An antibody approaching this site on bacterial thioredoxin faces a mixed chemical problem. A tryptophan and several small hydrophobic residues lie among acidic, basic and amide side chains, alongside loops with exposed backbone. The binder has to cover the greasy parts without leaving buried polar groups unpartnered.

The target sequence: MATLTEITSKTFEELVLKQKGPVLVDFWATWCGPCKQLLPRLEEIAGELAGRAQVVKVNIEDCPDIAQKYSVRGVPAMLIFKDGAIKDSLVGAHSKETILNALKTQL

The starting antibody Fv: VH: QVQLVQSGAEVKKPGASVKVSCETSGYTFTSYDISWVRQAPGHGLEWMGWINTLNGNTNYAQKLQGRVTMTTDTSTSTAYMELRSLRSDDTAVYYCARDGPFYPGPAYWGQGTLVTVSS VL: DIQMTQSPSSVSASVGDRVTITCRASQGIDYFLAWFQHKPGKAPKLLIYAADNLQSGVPSRFSGSGSGTDFTLTISSLQPEDFATYYCQQYNDKTETFGQGTRLEIK

Predicted structure:
């Protein structure tokens, strides 16, 4: 399974906004049990779509600025970016199938 | 270290407006929403709305739509709440609070501002 | 807006008692529920966030539980300083509505 890249305020532009192809951004927090349950599903998706889509994570405790910019008001939450623009959002824990299908629509 | 300091008490007549300020310090102002909450005498806490301090987007309680405006001044790290067309039942203590993208309200509230509306 | 209903409206209890306060949402709010303590002349104080996470600096005798529509705040051994009014607050949608409050009186 692929380990997800942790995004910081310094790396967000390069690793998310300037990427070609879709990037799923997982917003998480250390106190969020559902976020930890979601992580293995996201790692599987990252492996299955390697080379076609990217899956990364942002800790909202470390990056309140990113959470504020995209109006992320709760975790888990996921945003799908393509070509620097938000294409989809998922709030709450979702099945692997739901997340995978959302990301595949942006391939 | 995080502090929210509100403007002083106000006495207003019905039909007037009031603007309460909330000056923040000890954190990056644009990284958190500001929410406003009031409590009328003998009543519970009432959420009024929040403002995203980075982009200015707001969301107001339905009861207050059309009468409330929330704004910010990022150069002074200050939030404002204006309530127009005041009525006697707007008499309350008004609080600002730092709101988070991941949980509401705070460890960090202002000290409260009493607004009295009487004829 | 989502309505929050607390029970009971008031409770009278002795130091050392276990006190339970409940909160019901008019629709599902997942775990996006906070509990506040409010004493006259002071700003409200956050006790619990995300239904069951204890805020830093809050005594461990406070605990929260629940998800969906039914939530509980428990004080395991009541102390004299716990005399206050307690509020739940939902933050699942774009609004952040409070329950009507529960007044806790120490016998």
């Amino acid at each position: 399974m692929a380990t997800l890249t942790e995004i910081t305020s310094k790396t967000f532009e390069e690793l998310v906004l300037k990427q070609k192809g879709p990037v799923l951004v997982d917003f998480w927090a250390t106190w969020c049990g559902p976020c930890k349950q979601l992580l293995p599903r996201l790692e599987e998706i990252a492996g299955e779509l390697a080379g076609r889509a990217q899956v990364v994570k942002v800790n909202i405790e470390d990056c309140p600025d990113i959470a504020q910019k995209y109006s992320v008001r709760g975790v888990p939450a996921m945003l799908i970016f393509k070509d620097g623009a938000i294409k989809d959002s998922l709030v709450g824990a979702h099945s692997k199938e739901t997340i995978l299908n959302a990301l595949k629509t942006q391939l | 270290q995080v502090q929210l300091v509100q403007s002083g008490a106000e006495v207003k007549k019905p039909g007037a407006s009031v603007k309460v300020s909330c000056e923040t310090s000890g954190y990056t102002f644009t990284s958190y929403d500001i929410s406003w909450v009031r409590q009328a005498p003998g009543h519970g806490l009432e959420w009024m709305g929040w403002i995203n301090t980075l982009n200015g987007n707001t969301n107001y309680a339905q009861k207050l739509q059309g009468r409330v405006t929330m704004t910010t001044d990022t150069s002074t790290s200050t939030a404002y709440m204006e309530l127009r067309s005041l009525r006697s039942d707007d008499t309350a203590v008004y609080y600002c609070a730092r709101d988070g993208p991941f949980y509401p309200g705070p460890a960090y509230w202002g000290q409260g501002t009493l607004v009295t509306v009487s004829s | 807006d989502i309505q929050m209903t607390q029970s009971p409206s008031s409770v009278s209890a002795s130091v050392g008692d276990r006190v339970t306060i409940t909160c019901r949402a008019s629709q599902g709010i997942d775990y996006f529920l906070a509990w506040f303590q409010h004493k006259p002349g002071k700003a409200p104080k956050l006790l619990i966030y995300a239904a069951d996470n204890l805020q830093s600096g809050v005594p461990s005798r406070f605990s929260g539980s629940g998800s969906g529509t039914d939530f509980t705040l428990t004080i395991s051994s009541l102390q004299p300083e716990d005399f206050a009014t307690y509020y739940c607050q939902q933050y699942n949608d774009k609004t952040e509505t409070f329950g009507q409050g529960t007044r806790l009186e120490i016998k």

All structures and binding effects described here were predicted by computer, not measured in a laboratory. HC and LC mark the antibody's heavy and light chains, each numbered sequentially, and residues without either label belong to the target. The starting design served as the first lead.

The first candidate, HC Tyr32Trp + HC Tyr103Asp + LC Glu96Tyr, ranked far lower. In the starting design, HC Tyr32 rested on Pro64 and hydrogen-bonded through its backbone to Gln68, LC Glu96 formed a salt bridge with Arg73, and HC Tyr103 had no steady contact. The mutant could not be placed reliably on the target. Removing an acidic partner of Arg73 was a plausible cause, though the other mutations may have contributed.

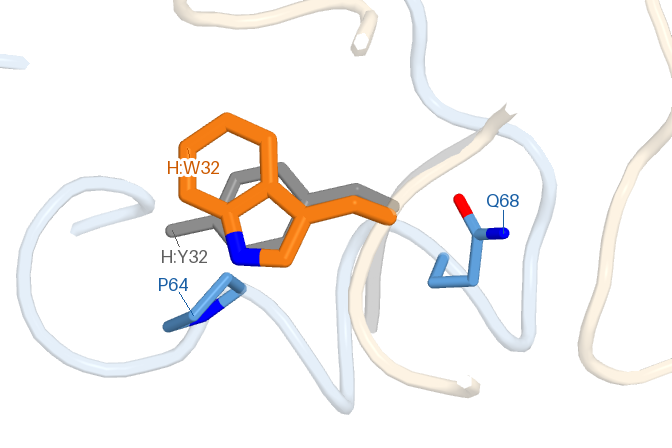
HC Tyr32Trp laid onto the earlier pose near Pro64 and Gln68, with the old side chain gray, the new one orange and target residues blue. Only one of the repeated predictions is pictured each time, with dashes for its possible hydrogen bonds; the text goes by what most predictions agree on, which may be fewer bonds.

With HC Asp99Ile + HC Pro101Trp, computed binding went down sharply. Both positions lie in CDR-H3, where HC Asp99 had paired with Arg73 and HC Pro101 had touched Ala67. No trustworthy pose emerged. Isoleucine cannot balance an arginine's charge, and tryptophan may have been too bulky for the proline's place.

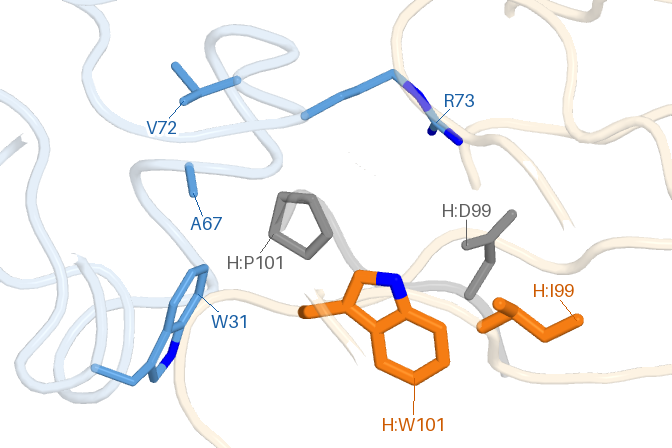
HC Pro101Trp and HC Asp99Ile laid onto the earlier pose near Trp31, Ala67, Val72 and Arg73.

HC Ser31Gln + HC Leu54Ile was a much poorer predicted binder. HC Ser31 had lain against Pro64 and HC Leu54 against Lys69. Both swaps were chemically modest, yet the binding mode became uncertain, and the old contacts did not explain why.

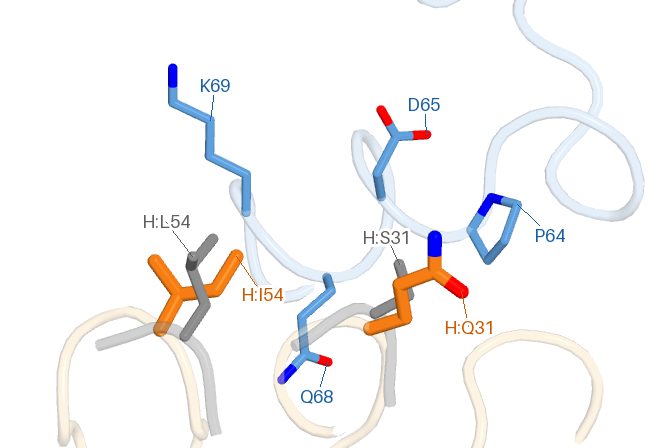
HC Ser31Gln and HC Leu54Ile with Pro64, Asp65, Gln68 and Lys69.

The modelled interface deteriorated badly with HC Thr53His + LC Asn53Met. HC Thr53 had hydrogen-bonded to Gln68, while LC Asn53 only grazed Trp31. This candidate also lacked a dependable pose, perhaps because a histidine ring could not reproduce the short reach of the threonine hydroxyl.

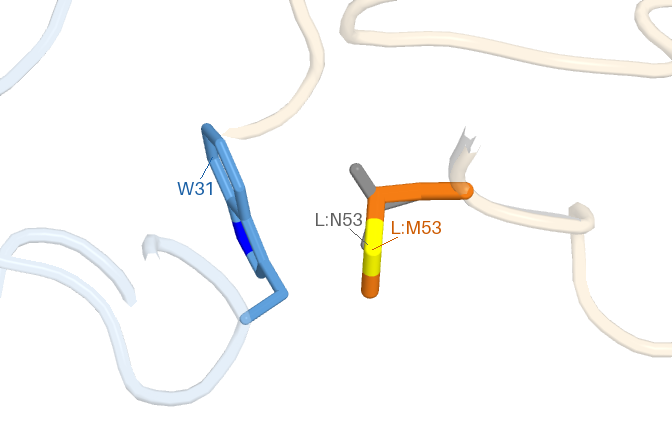
LC Asn53Met laid onto the earlier pose beside Trp31.

HC Ser31Asn + LC Asp93Phe ranked higher and became the current lead. At HC position 31, the contact shifted from Pro64 to Asp65. In CDR-L3, an aspartate with no steady partner gave way to a phenylalanine resting on Val91. Covering that hydrophobic side chain probably helped, although neither mutation was tested alone.

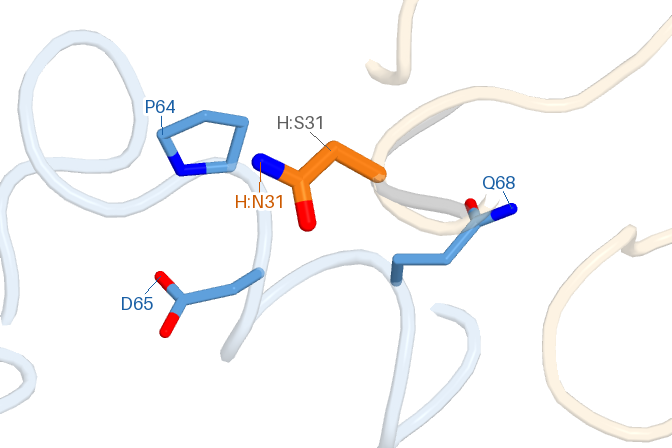
HC Ser31Asn with Pro64, Asp65 and Gln68.

HC Pro101Leu + LC Glu96Trp was expected to reduce affinity. The leucine kept the Ala67 contact and added Pro64, and the backbone of HC Thr30 gained a hydrogen bond to Gln68. However, the tryptophan merely brushed Arg73, where LC Glu96 had made a salt bridge. That loss seemed to outweigh the gains.

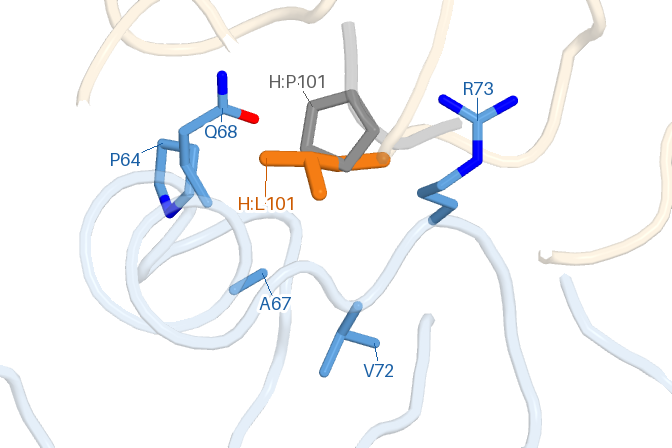
HC Pro101Leu with Pro64, Ala67, Gln68 and Arg73.

For HC Phe102Asn + LC Tyr31Val, computed binding fell steeply. HC Phe102 had touched Trp31, Ile60, Arg73 and Gly74. LC Tyr31 had leaned on Trp31 and Pro34 while hydrogen-bonding to the Val75 backbone, a combination that valine is poorly equipped to match. With both rings gone and no reliable pose, their roles could not be separated.

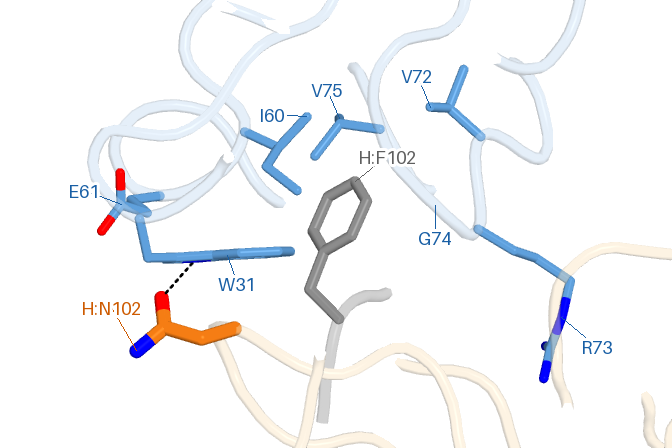
HC Phe102Asn with Trp31, Ile60, Arg73 and Gly74.

The modelled interface improved with HC Leu54Tyr + HC Phe102Gly, which became the current lead. HC Tyr54 lay against Lys69, where the leucine had touched both Gln68 and Lys69. The glycine gave up the phenylalanine's packing and only skimmed Trp31, Ile60 and Glu61. Elsewhere, HC Asn52 gained a hydrogen bond to Gln68 and LC Asn53 settled against Trp31. The phenyl ring was evidently dispensable here, and removing it may have let neighboring loops sit better.

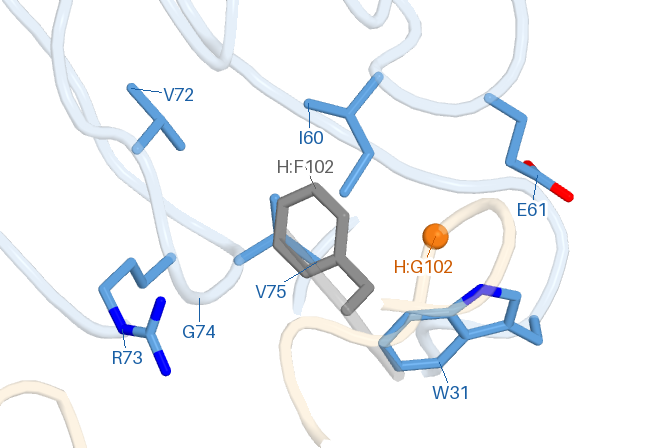
HC Phe102Gly with Trp31, Ile60, Glu61, Arg73 and Gly74.

HC Pro104Leu + LC Tyr31Arg ranked far below the current lead. HC position 104 traded Arg73 for Trp31, and HC Pro101 picked up Ala67. LC Arg31 still reached Pro34 but lost the tyrosine's Trp31 contact and its hydrogen bond to the Val75 backbone. A flexible, charged side chain was probably a poor substitute for the ring.

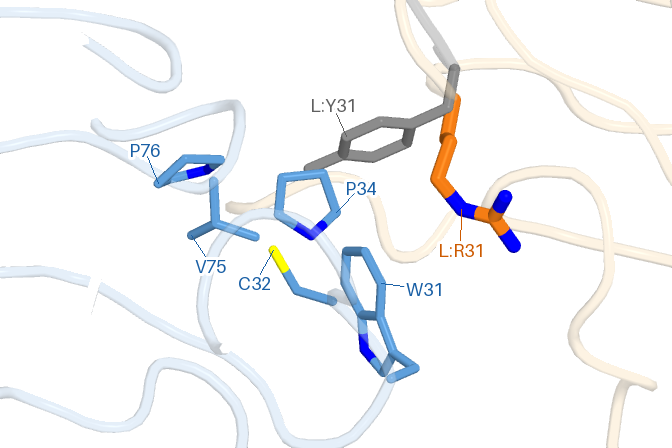
LC Tyr31Arg with Trp31, Cys32, Pro34, Val75 and Pro76.

HC Tyr103Gly + LC Phe32Gln gave a better predicted binder and took over as the current lead. HC Tyr103 had made no steady contact, and the glycine only grazed Trp31. LC Gln32 touched Gly74 more lightly than the phenylalanine had. The gains appeared elsewhere: HC Asn55 hydrogen-bonded to Ser71 and LC Tyr31 reached Cys32, although the recently gained HC Asn52 and LC Asn53 contacts were lost. Shedding bulk may have allowed a better overall fit.

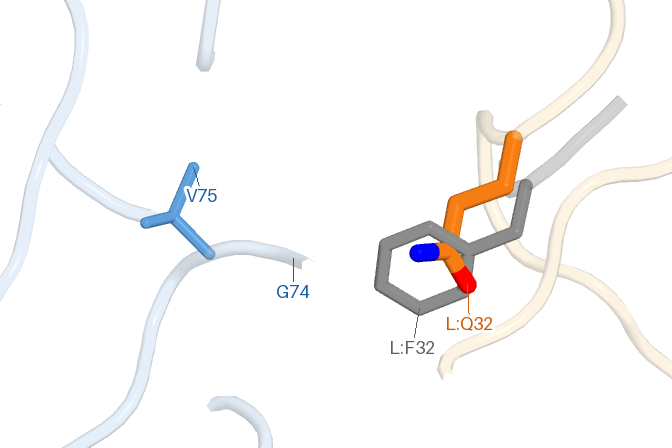
LC Phe32Gln with Gly74 and Val75.

HC Tyr32Ser + HC Tyr54Trp was expected to reduce affinity greatly. The serine lost the tyrosine's Pro64 contact and backbone hydrogen bond to Gln68, which it now barely reached. The tryptophan covered Gln68 as well as Lys69, and HC Asn52 exchanged packing on Gln68 for a hydrogen bond. Uncovering Pro64 was a likely cost, since proline sits well against aromatic rings.

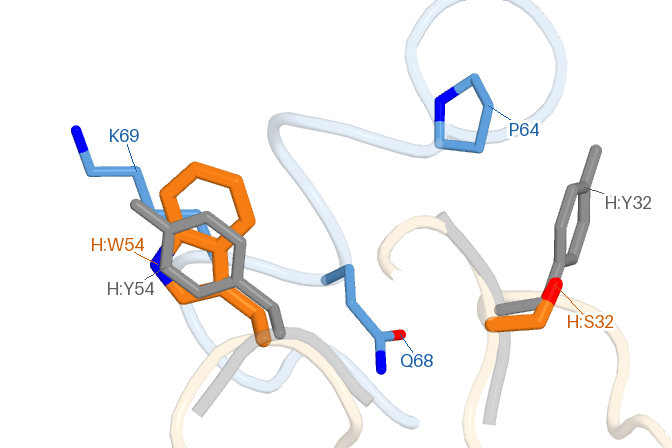
HC Tyr54Trp and HC Tyr32Ser with Pro64, Gln68 and Lys69.

Computed binding went up with HC Asn57Glu + HC Pro104Gly + HC Gly105Arg, and this candidate became the current lead. HC Glu57 turned a glancing contact with Ser71 into a hydrogen bond. HC positions 104 and 105 had lacked steady contacts; now the glycine brushed Arg73, while the arginine lay against Trp31 and formed a salt bridge with Glu61. Arginine suits such a spot because it can both stack on a ring and pair with an acid.

Nearby, HC Pro101 reached Glu61 and HC Gly102 made a backbone-to-backbone hydrogen bond with Gly74, suggesting that CDR-H3 had resettled. Gln68 regained a hydrogen bond from HC Asn52 but lost the one from HC Tyr32.

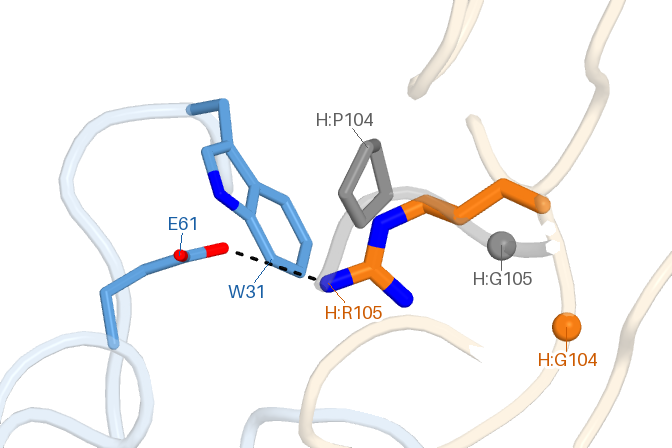
HC Gly105Arg and HC Pro104Gly with Trp31 and Glu61.

The modelled interface deteriorated with HC Arg105Val + LC Tyr31Asn + LC Phe93Asp. HC Val105 held neither Trp31 nor Glu61. LC Asn31 kept only a faint touch on Trp31, giving up Cys32, Pro34 and the Val75 hydrogen bond. LC Asp93 lost the phenylalanine's packing on Gly74 and Val91 and its backbone hydrogen bond to Arg73. HC Tyr32 recovered its bond to Gln68, apparently too little compensation.

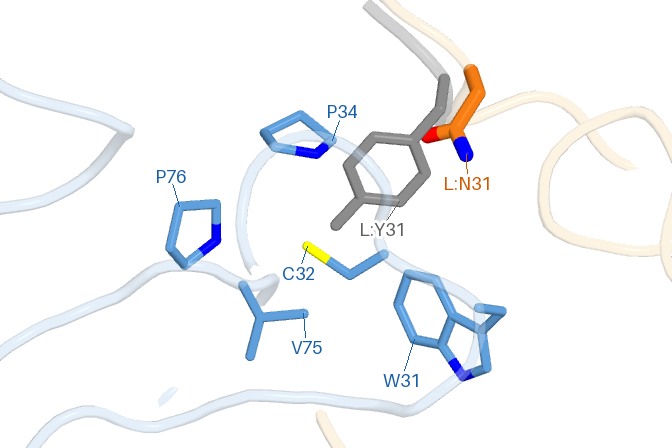
LC Tyr31Asn with Trp31, Cys32, Pro34, Val75 and Pro76.

HC Asp33Glu + HC Arg105Asp ranked lower. The longer HC Glu33 preserved the salt bridge to Arg73 but not the aspartate's hydrogen bond to Gln68. HC Asp105 lost both Trp31 and Glu61, as might be expected of a short acid near another acid. LC Tyr31 added packing on Val75, which did not appear to offset these losses.

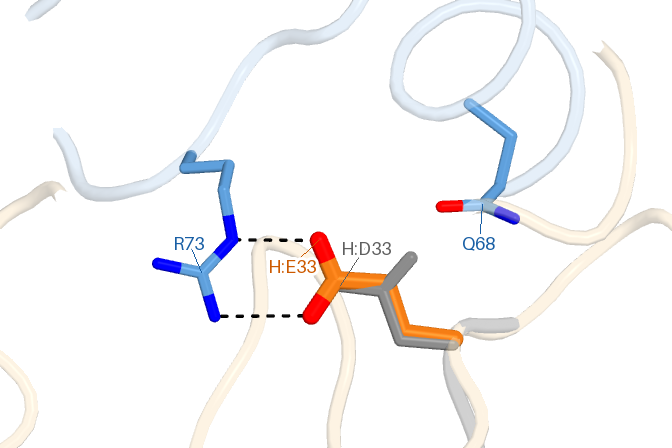
HC Asp33Glu with Gln68 and Arg73.

HC Tyr54Arg + HC Gly102Thr + LC Phe93Arg was a poorer predicted binder. HC Arg54 touched Gln68 and Lys69 as the tyrosine had. HC Thr102 packed against Ile60 and Gly74 but lost the backbone hydrogen bond. LC Arg93 kept the phenylalanine's contacts and added packing on Arg73 and hydrogen bonds to the Gly74 and Pro76 backbone, while HC Tyr32 again bonded to Gln68. The contacts alone did not explain the decline, though placing positive charges beside Lys69 and Arg73 may have been costly.

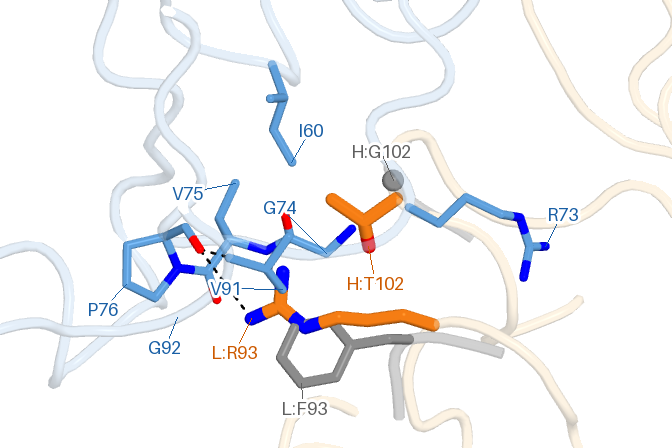
LC Phe93Arg and HC Gly102Thr with Ile60, Arg73, Gly74, Pro76 and Val91.

The best design overall therefore carried HC Ser31Asn + HC Leu54Tyr + HC Asn57Glu + HC Phe102Gly + HC Tyr103Gly + HC Pro104Gly + HC Gly105Arg + LC Phe32Gln + LC Asp93Phe. It ranked far higher than the start, with a confidently modelled interface.

Its sequence: VH: QVQLVQSGAEVKKPGASVKVSCETSGYTFTNYDISWVRQAPGHGLEWMGWINTYNGETNYAQKLQGRVTMTTDTSTSTAYMELRSLRSDDTAVYYCARDGPGGGRPAYWGQGTLVTVSS VL: DIQMTQSPSSVSASVGDRVTITCRASQGIDYQLAWFQHKPGKAPKLLIYAADNLQSGVPSRFSGSGSGTDFTLTISSLQPEDFATYYCQQYNFKTETFGQGTRLEIK

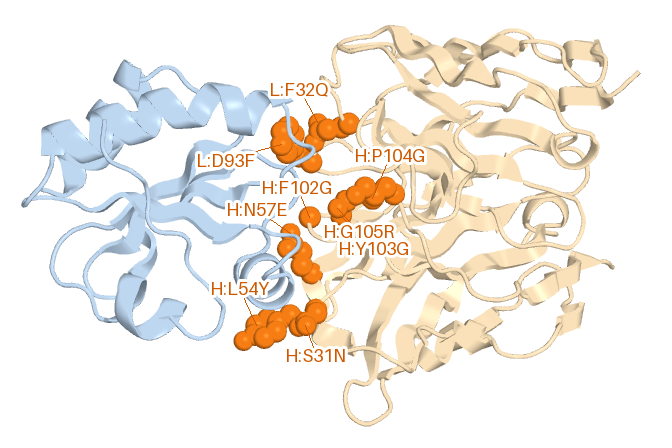
The final complex, with the target pale blue, the binder pale orange and side chains that differ from the start as orange spheres.

Because mutations came in groups, the lessons for single positions remain inferences. The predictions favored surrounding Arg73 with acids at HC Asp33, HC Asp99 and LC Glu96, with HC Trp50 alongside. Gln68 suited short polar partners at HC Asp33 and HC Asn52, and Ser71 took hydrogen bonds from HC Asn55 and HC Glu57.

Aromatic rings were favored where they covered something: LC Tyr31 at Trp31 and Pro34, LC Phe93 at Val91, HC Tyr32 at Pro64 and HC Tyr54 at Lys69. In CDR-H3, the preferred pattern was HC Pro101, a run of glycines that let backbone meet Gly74, and HC Arg105 spanning Trp31 and Glu61. The predictions argued against stripping acids from around Arg73, replacing LC Tyr31 or shortening HC Arg105 and, more tentatively, against putting positive charge beside Lys69 and Arg73.